Designing a minibinder against a protein adenylyltransferase

Our target was a protein adenylyltransferase from Methanomicrobiaceae, possibly a single domain of it.

Target sequence: MKQVDPTKAILTKEEVISILKKEMPYLKEHFNVSEIALFGSYARDEADIKSDIDILVTYSKTPGMISFMKLENYLTDLFGVKVDLVLKNALRPNIGKSVLNEAMYA

Starting binder: SDAEVLREAARQGGEHRVSDELAEVLMRFLERPAVYQRVFAAQGFELVPVPDDRPRLFRIKDGDKTYLGEVNYDRKTIRIERLEQ

Predicted starting complex, target first:
């Protein structure tokens, strides 16, 4: 019987940010990312095993629709956790304030 | 480009096969319309979800032309018809 690892660690917000910082040259070069931040349950230290990683992104050049989806997929593969990617300039005013208040920029 | 594929399909009308990636991004738009709507708008499209009796439906506005689209992810197709303005 293969052993399931019940102790698979949830990434900490510090680990997520560290990984994003290391990736920034690649993200800037290949995805035109200018700013990237963590928000949501991971940024609040409230993530559980089911939590998606919420990432806020600003682009230096307008992304194509598939390019945006590919960045979301790339980050999901990078973290091994589903990433919900959000454009900073798409935030609605009432929701955007809470997101911006908790955002941790890499 | 993906925008040109959608414009051409809308111009022709009817059912069109699309790439896996285009079908997938349309499904993501339907699941998270606020986020992806802004991404589509940057390509010159105003995609608008249709109220949810038919959750695979969307409107495409391209200049003064309006279309109704439906994505079938399993078949990797879209069906598009032009709406009168």
């Amino acid at each position: 019987m293969k052993q399931v690892d019940p102790t698979k660690a949830i990434l900490t917000k510090e680990e997520v940010i560290s990984i994003l910082k290391k990736e920034m040259p690649y993200l800037k070069e290949h995805f035109n990312v200018s700013e990237i931040a963590l928000f949501g349950s991971y940024a609040r230290d409230e993530a559980d095993i089911k939590s998606d990683i919420d990432i806020l992104v600003t682009y230096s050049k307008t992304p194509g629709m598939i390019s945006f989806m590919k960045l979301e997929n790339y980050l999901t593969d990078l973290f091994g956790v589903k990433v919900d990617l959000v454009l900073k300039n798409a935030l609605r005013p009432n929701i955007g304030k809470s997101v911006l208040n908790e955002a941790m920029y890499a | 480009s993906d925008a040109e594929v959608l414009r051409e399909a809308a111009r022709q009308g009817g059912e069109h096969r699309v790439s896996d990636e285009l079908a997938e991004v349309l499904m993501r738009f339907l699941e998270r319309p606020a986020v992806y709507q802004r991404v589509f708008a940057a390509q010159g499209f105003e995609l608008v979800p249709v109220p949810d009796d038919r959750p695979r439906l969307f409107r495409i506005k391209d200049g003064d032309k309006t279309y109704l689209g439906e994505v079938n992810y399993d078949r990797k197709t879209i069906r598009i018809e032009r709406l009168e303005q």

Every structure and outcome here was predicted by a model, and none came from an experiment.

We began by modifying the binder through Val35→Leu, and its predicted affinity fell. Both side chains, in the binder's third helix, rested against target Phe68. Nearby, though, the binder's Arg32 lost its packing with target Asp84 and its hydrogen bond to the backbone of Leu85. The longer leucine may have nudged that loop out of place.

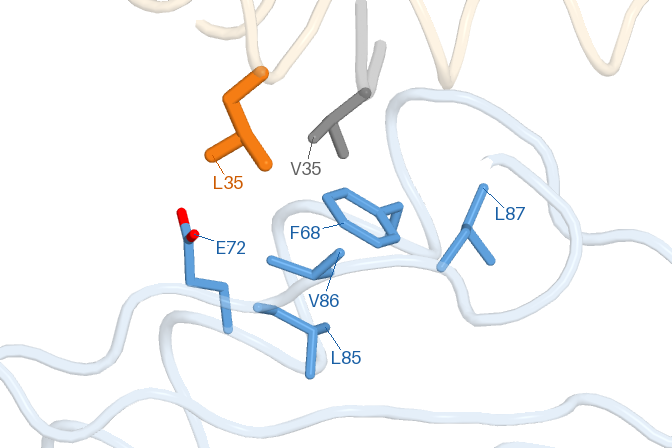
Val35→Leu near target Phe68 and Leu85, with the old side chain gray, the new one orange and target residues blue. Each close-up shows one of several predicted models, with close polar atoms joined by dashes; a bond that most other predictions lack is treated as absent in the text.

Arg28→Thr was evaluated next, and the prediction was strongly unfavorable. From the second helix, the arginine had lain along target Met69, formed a salt bridge with Glu72 and hydrogen-bonded to Asn73. Threonine has neither that reach nor that charge, which probably explains why the model could no longer place the binder reliably.

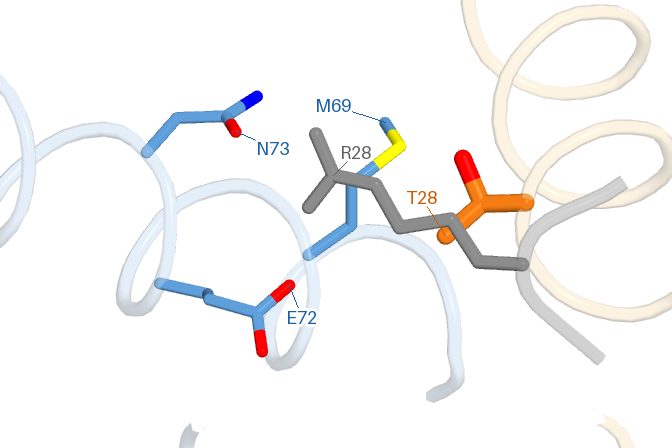
Arg28→Thr beside target Met69, Glu72 and Asn73.

Then came Tyr36→Gln: predicted binding deteriorated sharply. This third-helix tyrosine had met target Phe68 with its ring and hydrogen-bonded to Glu72. Glutamine can make hydrogen bonds but offers no aromatic face, and no dependable complex emerged.

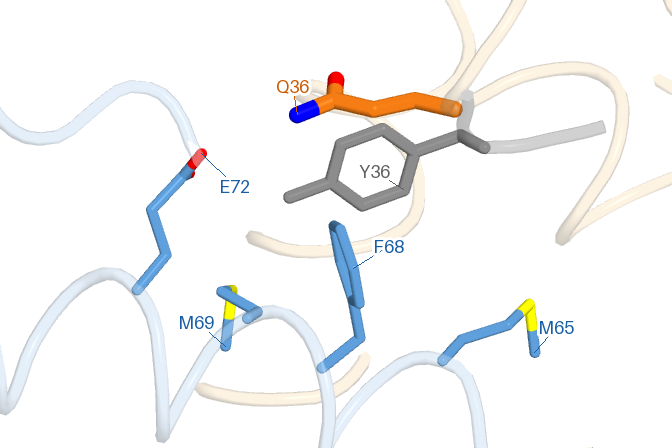
Tyr36→Gln near target Phe68 and Glu72.

Following Leu22→Phe, the binder was predicted to bind about as strongly as before. The leucine, in the second helix, had only grazed target Met65 and Ile66. Phenylalanine made fuller contact with Ile66, but that brought no evident benefit, and we kept leucine.

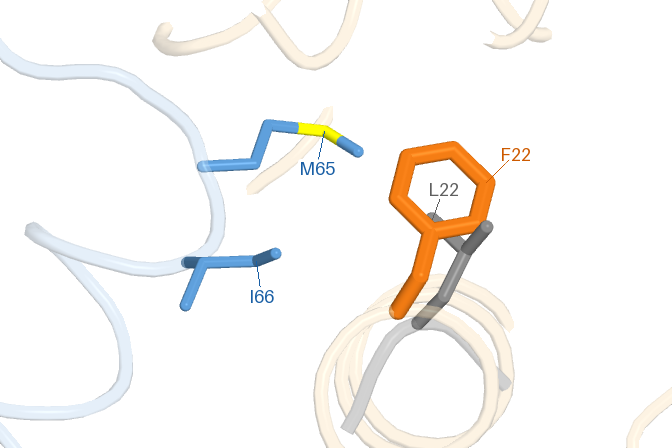
Leu22→Phe beside target Met65 and Ile66.

The Ala3→Asp/Leu6→Met/Leu22→Ala/Val25→Glu mutant was expected to bind far less avidly than the current lead, still our starting design. Its position on the target was uncertain. The original residues at 3, 6 and 22 had merely brushed the target, whereas Val25, in the second helix, nestled among target Met65, Ile66 and Met69. A charge in that greasy patch is the natural suspect, although we cannot separate it from the other changes.

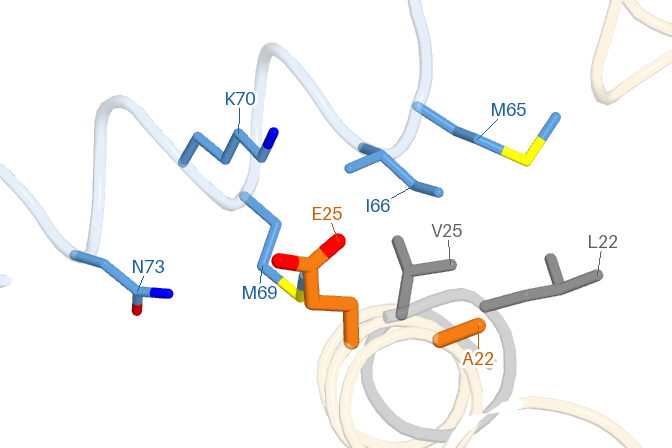
Val25→Glu and Leu22→Ala, laid onto the earlier design's pose, near target Met65, Ile66 and Met69.

With Asp2→Leu/Val25→Glu/Arg32→Glu/Val39→Pro, predicted affinity dropped steeply, and the model found no convincing arrangement. Besides the charge at 25, leucine replaced an aspartate lying against target Met65 and Ile66, and glutamate faced target Glu72 where arginine had made a salt bridge. Proline, a helix breaker, displaced a third-helix valine that touched target Met65, Phe68 and Leu87. Any of these could have hurt.

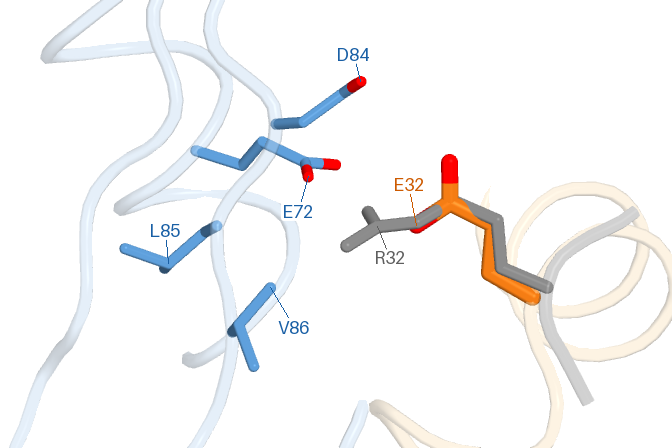
Arg32→Glu, laid onto the earlier design's pose, near target Glu72, Asp84 and Leu85.

For Leu6→Met/Glu21→Arg/Tyr36→Ser/Ala42→Met, the computed verdict was strongly unfavorable. The binder's Glu21 had paired with target Lys70, so arginine presumably introduced repulsion, while serine removed the ring at 36. Leu6 and Ala42 had made only glancing contacts. With no trustworthy structure, the blame could not be divided.

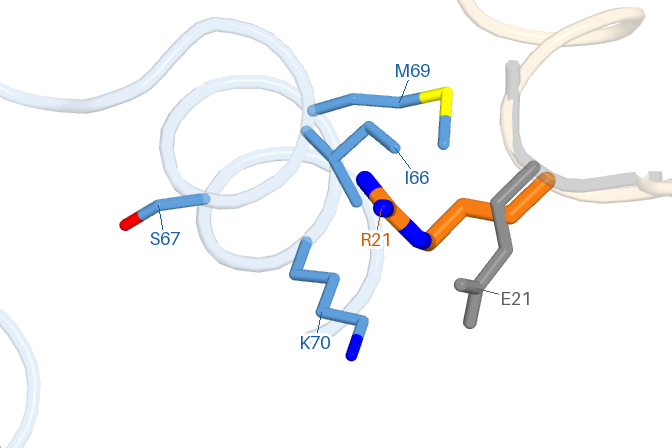
Glu21→Arg, laid onto the earlier design's pose, near target Ile66 and Lys70.

Next, Val25→Ile: predicted binding was far weaker. Isoleucine adds just one carbon and stays hydrophobic, yet the binder no longer docked convincingly. I would infer that the space among target Met65, Ile66 and Met69 fitted valine with little room to spare.

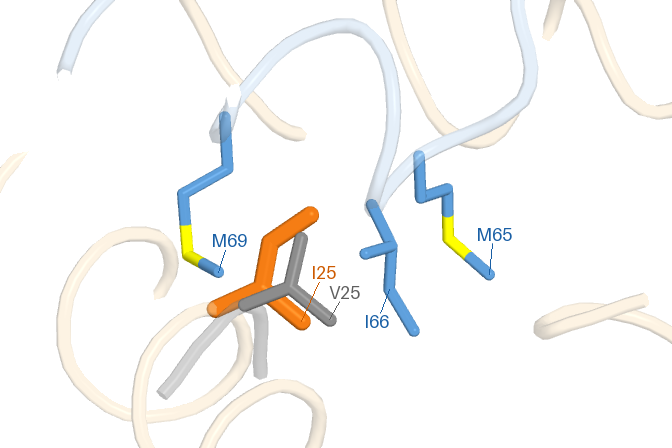
Val25→Ile among target Met65, Ile66 and Met69.

After Ala42→Leu, the binder was predicted to bind more strongly. The alanine, in the third helix, had scarcely reached target Thr62. Leucine settled against both Thr62 and Pro63 in that target loop, and the binder's Tyr36 gained contact with target Met69. The larger hydrophobic side chain seemed to fill unused space, and this mutant became the current lead.

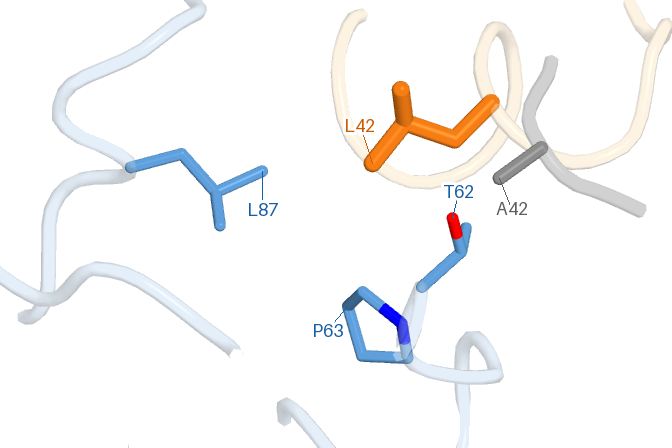
Ala42→Leu near target Thr62, Pro63 and Leu87.

The Ala3→Arg/Glu24→Gln/Arg32→Lys/Phe45→Tyr mutant was expected to bind less avidly than the current lead. Arg3 remained marginal, Gln24 kept its contact with target Met69, and Lys32 preserved the salt bridges that arginine made in this lead, to target Glu72 and Asp84. However, the more polar Tyr45 gave up the loop phenylalanine's contact with target Met65, and the binder's Asp2 lost a hydrogen bond to the backbone of target Ile66. Those losses may have mattered.

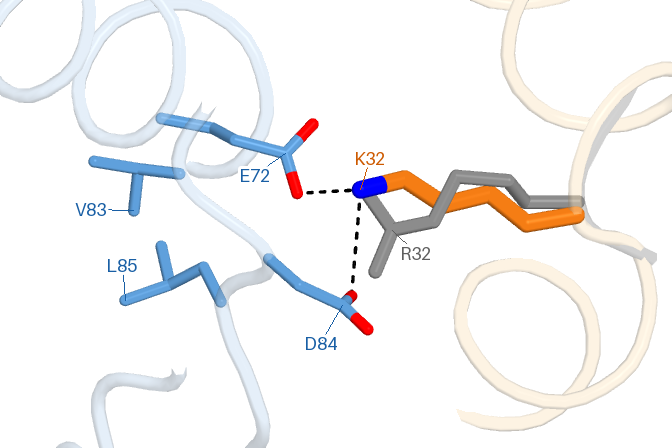
Arg32→Lys near target Glu72 and Asp84.

When the binder was modified through Arg32→Lys alone, its predicted affinity rose. From its loop, lysine still bridged target Glu72 and Asp84, while shedding arginine's packing against Asp84, so the contacts do not explain the gain. The result did suggest that the previous mutant's trouble lay among its other changes. Lys32 joined Leu42 in the current lead.

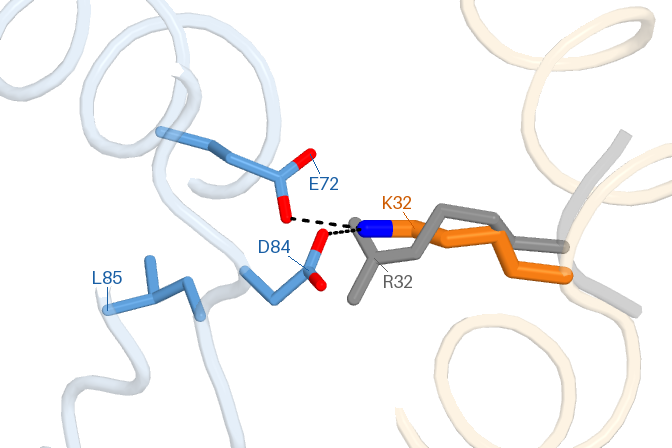
Arg32→Lys beside target Glu72, Asp84 and Leu85.

Ala3→Lys/Glu21→Asn/Arg28→Ser/Lys32→Arg was evaluated, and the prediction was heavily against it, with no settled binding mode. It altered the peripheral position 3, neutralized the acid near target Lys70 and undid the previous change. Serine also lacked Arg28's reach toward target Glu72 and Asn73, a plausible cause, though not an isolated one.

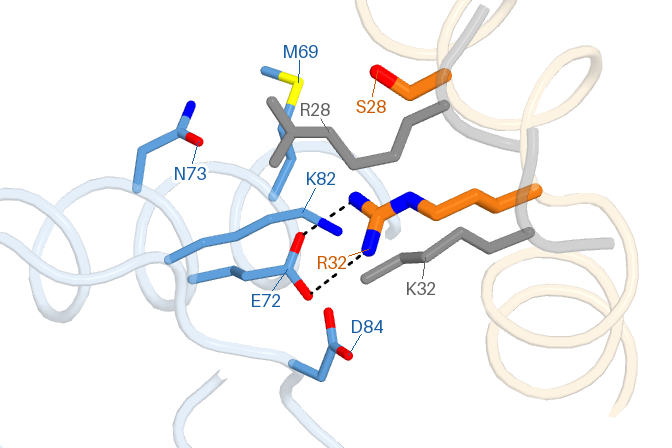
Lys32→Arg and Arg28→Ser near target Glu72, Asn73 and Asp84.

Now Glu21→Asp: predicted binding held roughly steady. In the current lead, this second-helix glutamate touched target Ile66 but no longer paired with Lys70. Aspartate kept the contact and restored the salt bridge, perhaps too exposed to water to be worth much. The lead stayed as it was.

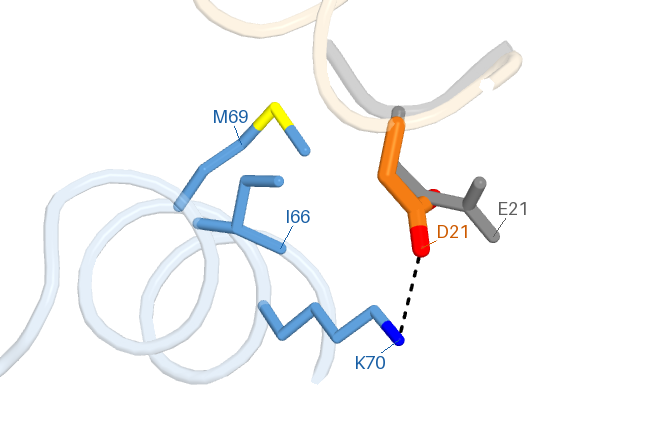
Glu21→Asp beside target Ile66 and Lys70.

Following Leu22→Phe, now on the current lead, the binder was expected to bind much as before. The ring again made firmer contact with target Ile66, and the binder's Asp2 picked up target Gly64. Added contact evidently did not guarantee a gain, and leucine remained.

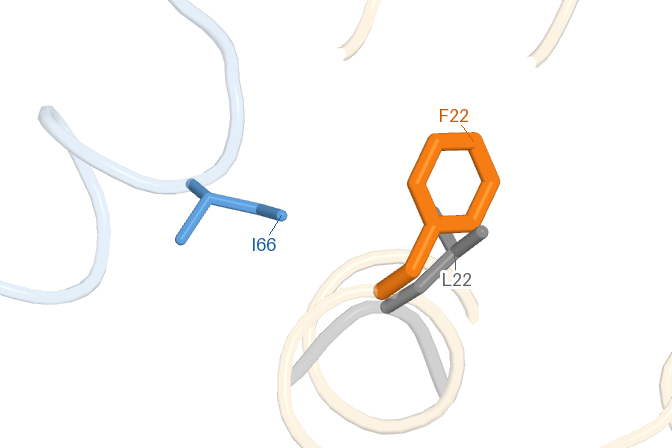
Leu22→Phe beside target Ile66.

The Arg28→Thr mutant of the current lead was predicted to bind less avidly. This time the complex held together, letting us see that threonine only skimmed target Met69 and Glu72, with the salt bridge and the hydrogen bond to Asn73 gone. The binder's Lys32 also came near the like-charged target Lys82. The stronger lead may have cushioned the loss.

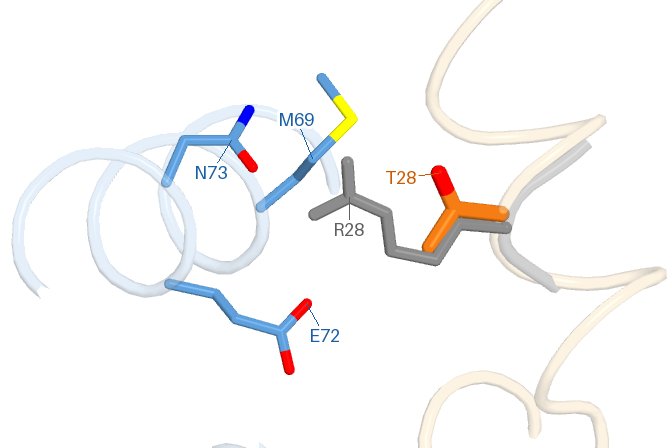
Arg28→Thr near target Met69, Glu72 and Asn73.

With Gln43→Asp, predicted affinity fell. From the third helix, glutamine had hydrogen-bonded to the backbone of target Pro63. Aspartate is shorter and cannot donate to a carbonyl, and it hardly reached target Gly64 and Met65. The binder's Leu42 gained contact with target Leu87, but its Lys32 again approached target Lys82.

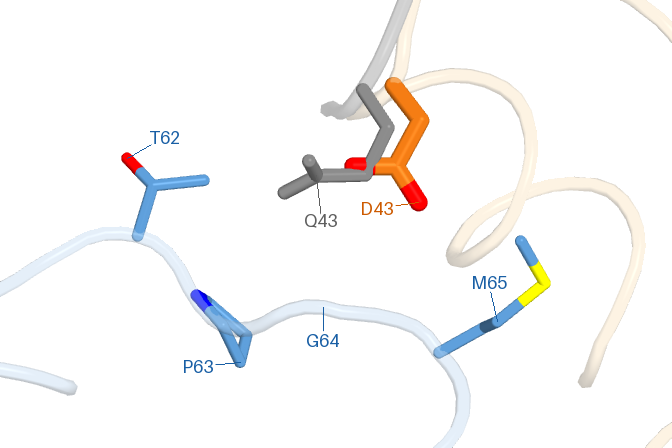
Gln43→Asp near target Pro63, Gly64 and Met65.

Asp2→Val was evaluated, and the computed call was strongly unfavorable. In the first helix, valine still lay against target Met65 and Ile66, but the hydrogen bond to the Ile66 backbone vanished, and the binder's Leu42 came away from target Pro63. New contacts from binder residues 21, 36 and 39 did not compensate. The aspartate probably capped exposed backbone at the start of the target helix, which valine's side chain cannot do.

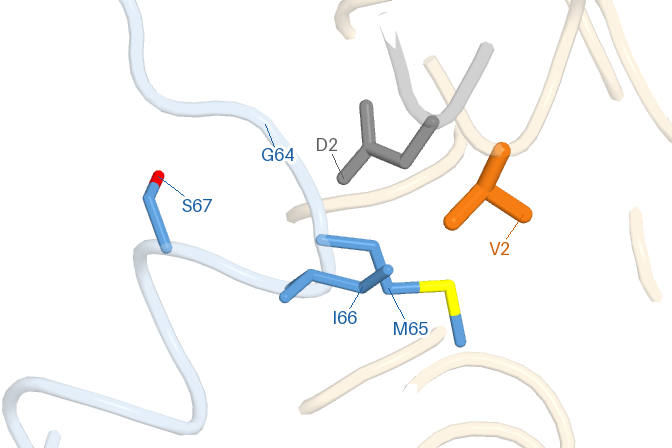
Asp2→Val beside target Met65 and Ile66.

We returned to Val25→Ile, on the current lead: predicted binding deteriorated sharply. Once more the model could not position the binder with any assurance, supporting the idea of a tight fit against target Met65, Ile66 and Met69.

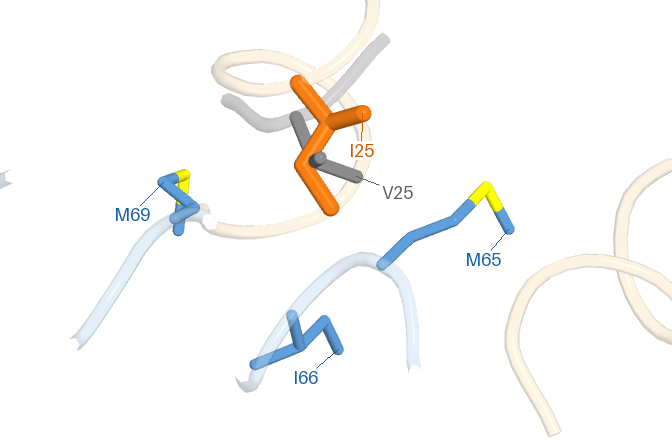
Val25→Ile against target Met65, Ile66 and Met69.

Following Ala9→Ile/Asp20→Glu/Glu21→Asp/Val48→Thr, the binder was predicted to bind more strongly. Asp21 kept contact with target Ile66 and formed the salt bridge to Lys70, and the binder's Tyr36 added packing against target Glu72. Positions 9 and 20, in the first and second helices, and 48, in a strand, had no lasting target contact before or after. Since Glu21→Asp alone had been neutral, the contacts leave the gain largely unexplained. All four changes were carried forward.

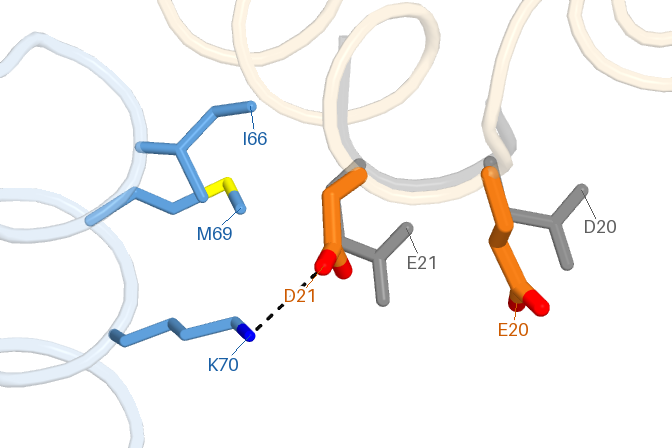
Glu21→Asp and Asp20→Glu near target Ile66, Met69 and Lys70.

That mutant was the best overall, with a confidently modelled interface and far better predicted binding than the start. It carried Ala9→Ile/Asp20→Glu/Glu21→Asp/Arg32→Lys/Ala42→Leu/Val48→Thr.

Final binder: SDAEVLREIARQGGEHRVSEDLAEVLMRFLEKPAVYQRVFALQGFELTPVPDDRPRLFRIKDGDKTYLGEVNYDRKTIRIERLEQ

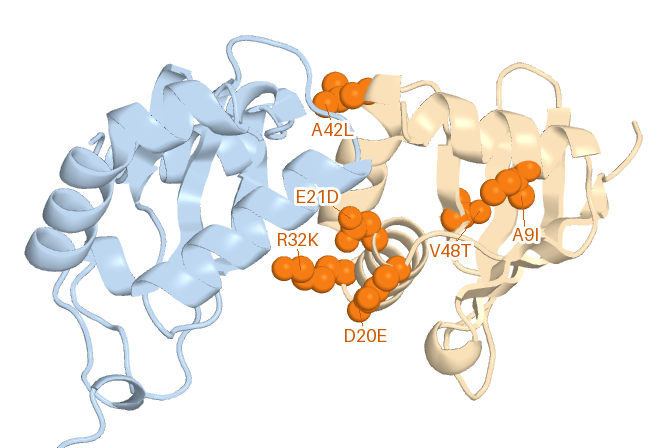
The final complex, with the target pale blue, the binder pale orange and side chains that differ from the start as orange spheres.

So what does this target want? The predictions favored a closely fitted hydrophobic center over target Met65, Ile66, Phe68 and Met69. On the binder, that meant valine at 25 and 35 and tyrosine at 36, supported by Val39 and Phe40, with leucine at 42 extending the contact to the target's Thr62 and Pro63.

Around that center, they favored Asp2 and Gln43 for hydrogen bonds to the target backbone, a long positive Arg28 for target Glu72 and Asn73, and Lys32 for target Glu72 and Asp84. Binder position 21, near target Lys70, accepted either acid, and position 22 accepted leucine or phenylalanine. The predictions argued against enlarging 25 or 35, shortening 28, removing the ring at 36, or giving up the hydrogen bonds at 2 and 43. Burying a charge at 25 and reversing those at 21 or 32 also looked unwise, though these were only tried alongside other changes.